The site on this Roadblock/LAMTOR2 domain-containing protein posed a mixed chemical problem: nonpolar side chains lay among acids, arginines and asparagine-rich loops, so a binder had to cover greasy surface without leaving polar groups buried and unpaired. All structures and binding outcomes described here were computed, and none was measured.

Target sequence: MQETLDALREIPHVISVEFLDKENNNTGLSFQQLSALLNKKSRLTLIGNEGCAVFFENKSSIFLVRTEANVNLGAIDLLIDSLKKRA

Starting antibody Fv: VH: QVQLVQSGAEVKKPGASVKVSCKASGYTFTKYPMHWVRQAPGQGLEWMGRIEPFDGYTKYAPRLQDRVTMTRDTSTSTVYMELSSLRSEDTAVYYCARGEYDGLFGAIGFAYWGQGTTVTVSS VL: DVVMTQSPLSLPVTLGQPASISCKSSQSYLHSNGNAYFNWFQQRPGQSPRRLIYKASTRASGVPDRFSGSGSGTDFTLKISRVEAEDVGVYYCMQMFGVLYTFGQGTRLEIK

Numbering is sequential along each chain. Binder residues are marked heavy or light, and unmarked residues belong to the target. Each candidate was built on and compared with the incumbent, the best design up to that point.

## Candidate 1

Carrying heavy F54E, the modelled complex appeared far less stable than the starting design. In CDR-H2, heavy Phe54 had rested against Phe19 and Phe63. The variant could not be placed reliably, but burying a carboxylate beside those rings was plausibly costly.

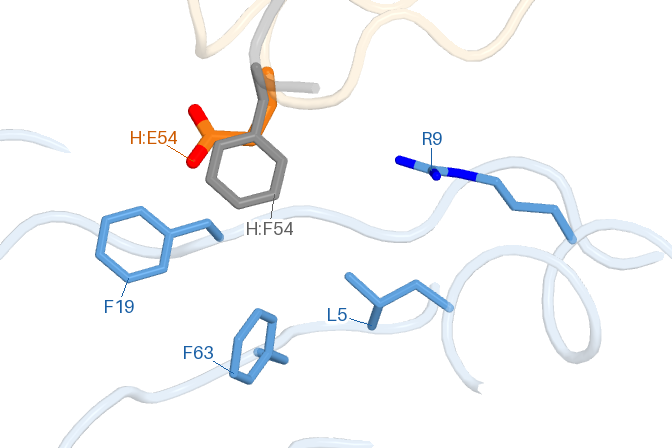
Heavy F54E is overlaid on the earlier pose near Phe19 and Phe63, with the old side chain gray, the new one orange and target residues blue. Here and below, any dashes link polar atoms that lie close in one sampled model; the text goes by what most predictions agree on, which may be fewer bonds.

## Candidate 2

Next to the incumbent, the variant with heavy Y32S and G103D was predicted to bind far worse. Heavy Tyr32 (CDR-H1) had touched Asn26, and the backbone of heavy Gly103 (CDR-H3) had hydrogen-bonded to Arg66. No dependable structure emerged, and neither replacement could be blamed alone.

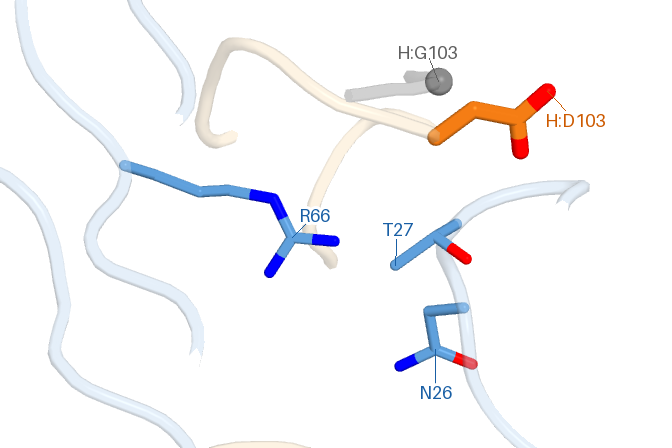
Heavy G103D is shown with Asn26, Thr27 and Arg66.

## Candidate 3

Heavy F54Q with light Y29R seemed to leave predicted affinity higher, and this candidate became the incumbent. Heavy Gln54 gave up Phe63 but lay against Glu18 and Phe19, hydrogen-bonding to the latter's backbone. Light Arg29 (CDR-L1) formed a salt bridge with Glu68, where tyrosine had made no lasting contact. Either new polar pairing may have contributed.

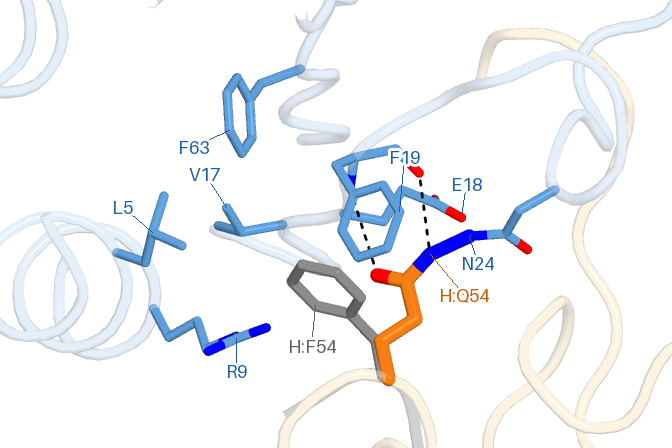
Heavy F54Q is shown with Glu18, Phe19 and Phe63.

## Candidate 4

With heavy G103T, the computed complex appeared about as stable as the incumbent, which was retained. The backbone bond to Arg66 survived, the threonine touched Thr27, and light Met96 reached Ile15, all without evident benefit.

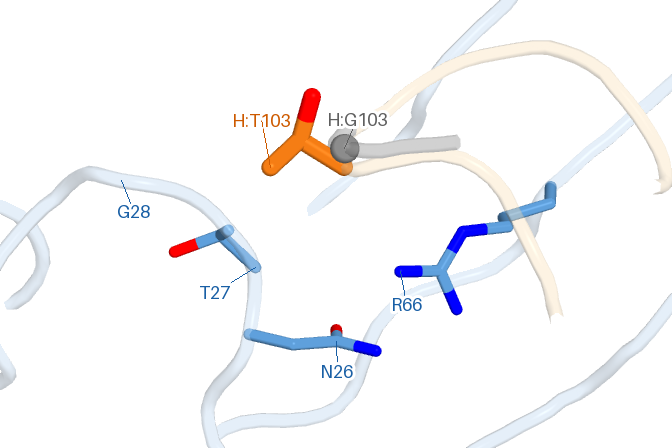
Heavy G103T is shown beside Thr27 and Arg66.

## Candidate 5

Relative to the incumbent, the heavy F105T variant was predicted to bind worse. This CDR-H3 ring had spanned Leu46, Gly48, Gly51, Cys52 and Ala53. Threonine fell short of Leu46 and Gly48, probably leaving nonpolar surface uncovered.

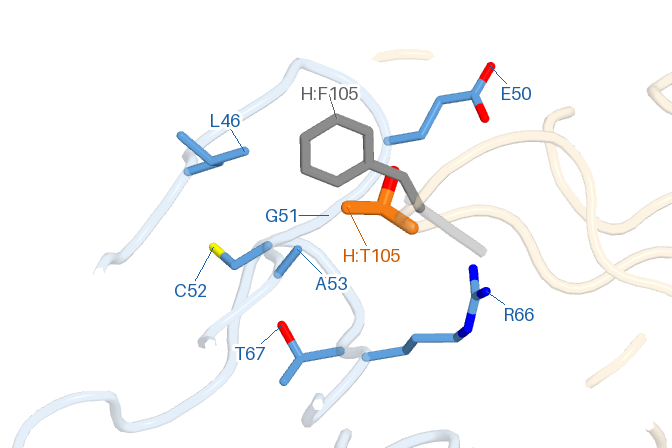
Heavy F105T is shown with Leu46, Gly51, Cys52 and Ala53.

## Candidate 6

Heavy Q54T appeared to lower the expected affinity. Threonine kept neither the contacts with Glu18 and Phe19 nor the bond to the Phe19 backbone, suggesting that polarity was of little use here without glutamine's reach.

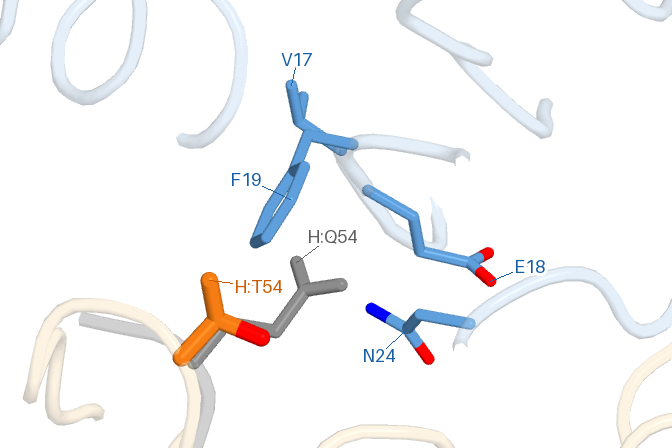
Heavy Q54T is shown near Glu18 and Phe19.

## Candidate 7

Carrying heavy K31T, the modelled complex appeared more stable than the incumbent, and the replacement was kept. This CDR-H1 position still touched Asn24 and Asn26, retaining its backbone bond to Asn26 but losing that to Asn24. The contacts did not explain the gain.

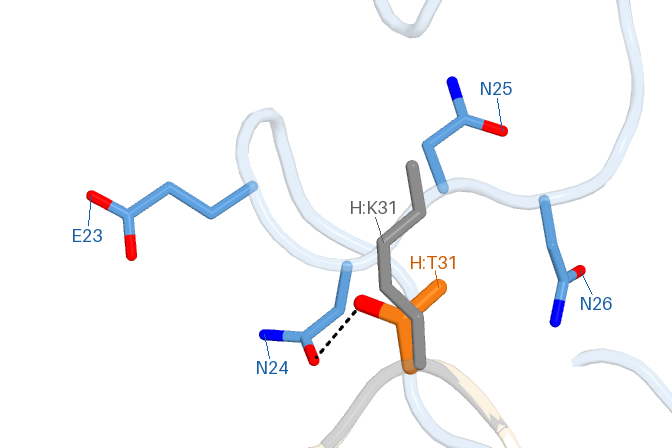
Heavy K31T is shown with Asn24 and Asn26.

## Candidate 8

Against the incumbent, the variant with heavy Y57R and L104V bound worse in the prediction. Heavy Arg57 (CDR-H2) traded a hydrogen bond to Glu10 for a salt bridge with Asp6, but brought positive charge close to Arg9. Heavy Val104 (CDR-H3) kept Thr27 and Phe55 while exchanging Leu29 for Ala53. Repulsion, poorer filling or both may have been responsible.

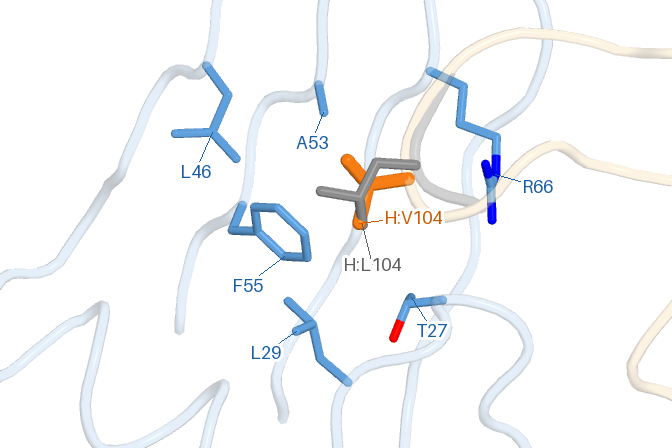
Heavy L104V is shown with Thr27, Leu29, Ala53 and Phe55.

## Candidate 9

Heavy G103L with L104Q seemed to leave computed affinity far lower. Both positions had bonded to Arg66 through their backbones, and heavy Leu104 had nestled against Thr27, Leu29 and Phe55. Without a trustworthy structure, crowding and burial of an amide remained conjectures.

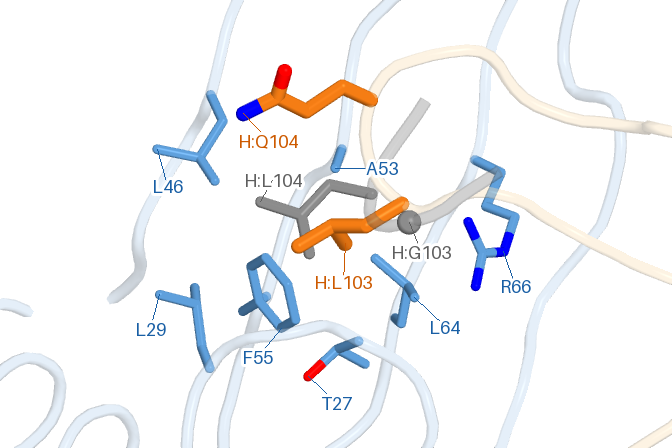
Heavy G103L and L104Q are shown with Leu29, Phe55 and Arg66.

## Candidate 10

With heavy D55P and L104Y, the predicted complex appeared far less stable than the incumbent. In CDR-H2, heavy Asp55 had hydrogen-bonded to Gln2 and formed a salt bridge with Arg9, whereas proline merely touched Arg9. Heavy Tyr104 kept leucine's contacts and added Leu46, but may have fitted poorly with its greater bulk and hydroxyl. The two effects were not separable.

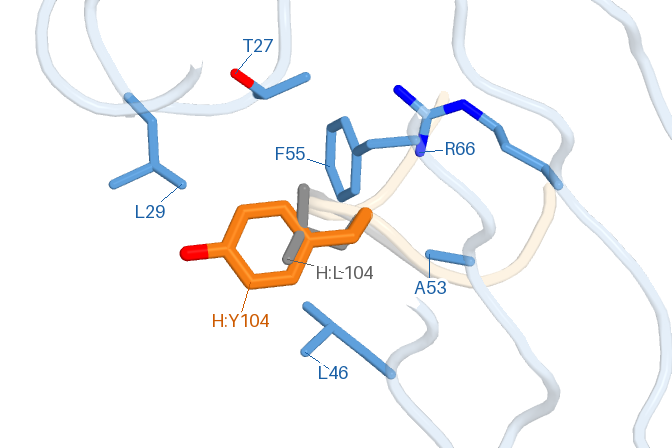
Heavy L104Y is shown with Leu29, Leu46 and Phe55.

## Candidate 11

Next to the incumbent, the heavy D55I variant was expected to bind far worse. Isoleucine lost Gln2 and Arg9 and settled against Leu5, Val17 and Glu18. The binder shifted, and CDR-H1 shed contacts with Glu23, Asn24 and Asn26. The aspartate had apparently helped hold the binder in register, despite the like charge of nearby Asp6.

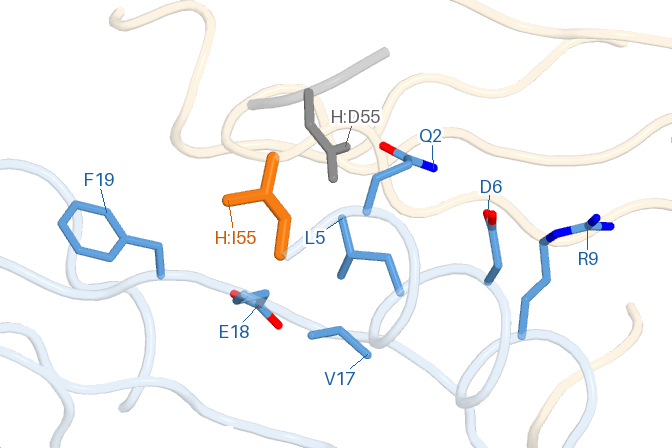
Heavy D55I is shown with Gln2, Leu5, Arg9 and Val17.

## Candidate 12

Heavy T31E with Y101F appeared to reduce modelled affinity. Heavy Glu31 added hydrogen bonds to Asn24 and Asn25 but no longer packed against Asn26. In CDR-H3, heavy Phe101 kept Ser16 and Arg66 and also lost Asn26. A looser fit around that asparagine may have outweighed the new bonds.

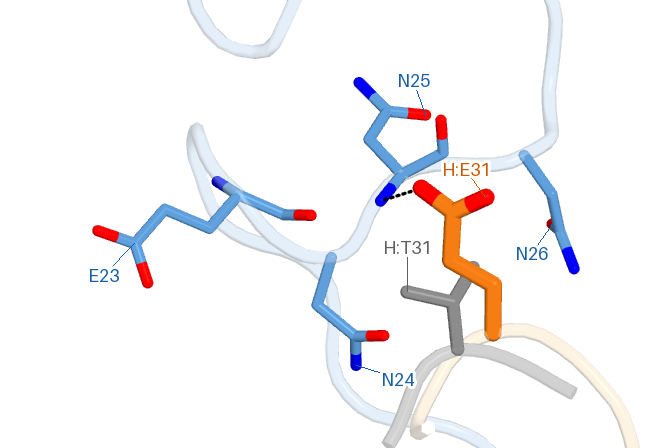
Heavy T31E is shown with Glu23, Asn24, Asn25 and Asn26.

## Candidate 13

Carrying light K55Y, the computed complex appeared roughly as stable as the incumbent, and the replacement was not kept. A CDR-L2 salt bridge to Glu50 gave way to packing against the same residue, suggesting that this charge pair was replaceable.

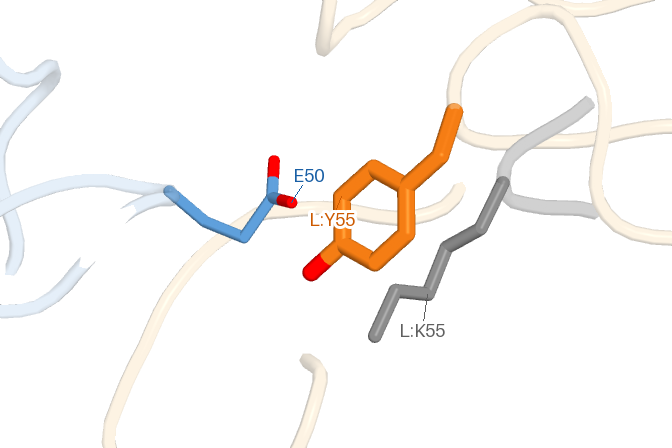
Light K55Y is shown beside Glu50.

## Candidate 14

The heavy Y32N variant was predicted to bind about as well as the incumbent, which stayed in place. Asparagine lost the ring's contact with Asn26, and heavy Leu104 lost its backbone bond to Arg66, while light Val99 gained Ile15. The ring seemed dispensable, which cast suspicion on heavy G103D in candidate 2, although the background differed.

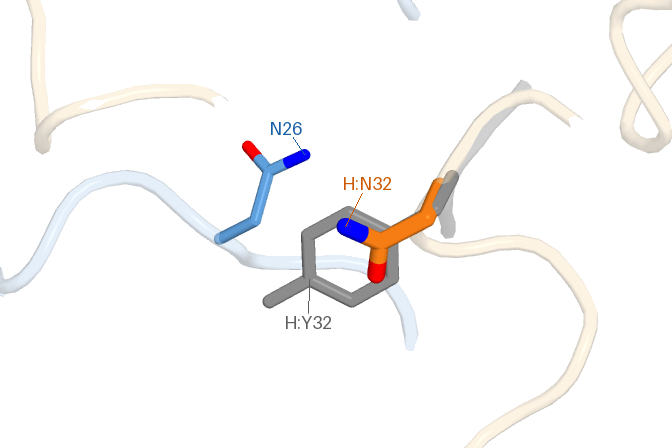
Heavy Y32N is shown beside Asn26.

## Candidate 15

Light N33R with G98N seemed to raise predicted affinity, and both were carried forward. Light Arg33 (CDR-L1) reached Asn49 and Glu50 from a previously unengaged position. In CDR-L3, where glycine had only grazed Glu68, light Asn98 bonded to it through the backbone, lay against His13 and hydrogen-bonded to the His13 backbone. Heavy Glu52 also gained a salt bridge with Arg9, though heavy Lys59 lost one with Glu10. The benefit could not be assigned to either replacement.

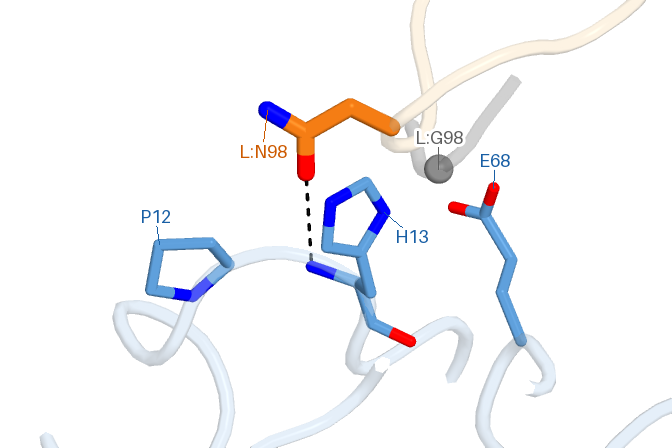
Light G98N is shown with Pro12, His13 and Glu68.

## Candidate 16

With light H31S, the modelled complex appeared about as stable as the incumbent, so the histidine stayed. Serine lost this CDR-L1 position's contact with Asn70, and heavy Tyr57 lost its bond to Glu10, suggesting that neither contributed much.

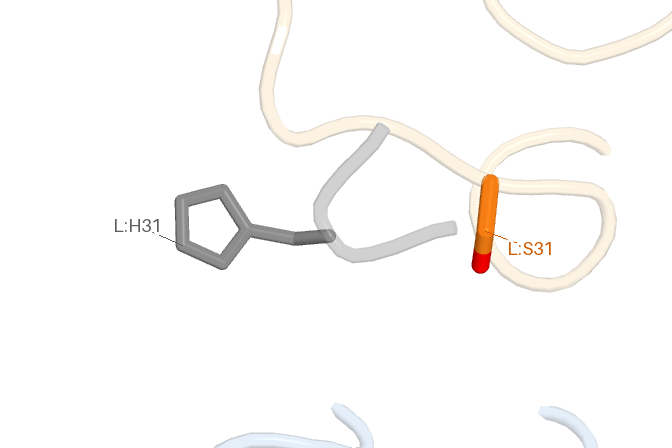
Light H31S is shown with the old binder overlaid on the new pose and no target residue near enough to draw.

## Candidate 17

Beside the incumbent, the variant with heavy L104W and light N98V was predicted to bind far worse. Tryptophan added contact with Leu46 and a bond to the Thr27 backbone, whereas valine lost His13. Heavy Glu52 also parted from Arg9 and Val17. Excess bulk, lost polar contacts or both may have caused the decline.

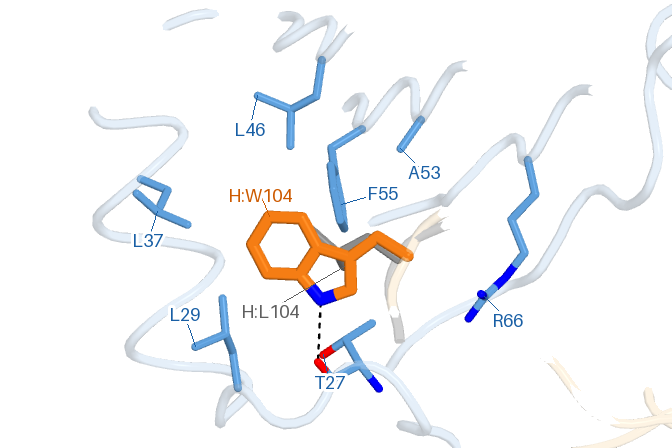
Heavy L104W is shown with Thr27, Leu29, Leu46 and Phe55.

## What the predictions favored

Candidate 15 was the best design overall and was predicted to bind far better than the start. It carried heavy K31T and F54Q with light Y29R, N33R and G98N.

Final sequence: VH: QVQLVQSGAEVKKPGASVKVSCKASGYTFTTYPMHWVRQAPGQGLEWMGRIEPQDGYTKYAPRLQDRVTMTRDTSTSTVYMELSSLRSEDTAVYYCARGEYDGLFGAIGFAYWGQGTTVTVSS VL: DVVMTQSPLSLPVTLGQPASISCKSSQSRLHSRGNAYFNWFQQRPGQSPRRLIYKASTRASGVPDRFSGSGSGTDFTLKISRVEAEDVGVYYCMQMFNVLYTFGQGTRLEIK

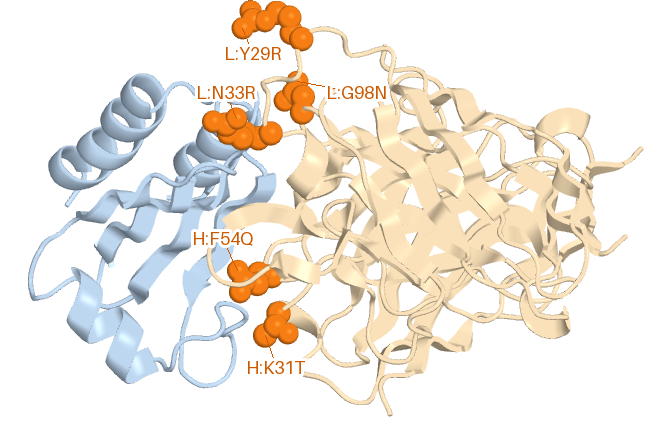
The final complex is shown with the target pale blue, the binder pale orange and side chains differing from the start as orange spheres.

In CDR-H3, the predictions favored nonpolar side chains of matched size: phenylalanine at heavy 105 to reach Leu46, and leucine at heavy 104 against Leu29 and Phe55, although alternatives to that leucine were tested only alongside other replacements. Glycine or threonine at heavy 103 preserved the backbone bond to Arg66. In CDR-H2, they favored aspartate at heavy 55 for Gln2 and Arg9, and a long, neutral amide at heavy 54 for the Phe19 backbone.

Threonine was preferred to lysine at heavy 31. Light Arg33 near Glu50 and light Asn98 near His13 were favored as a pair, while the value of light Arg29 stayed uncertain, its salt bridge being absent from the final model. Heavy 32, light 31 and light 55 each tolerated a replacement. The predictions argued against an acid or a short side chain at heavy 54, a nonpolar residue at heavy 55, a small polar one at heavy 105 and, less certainly, large aromatics at heavy 104, even when these added contacts.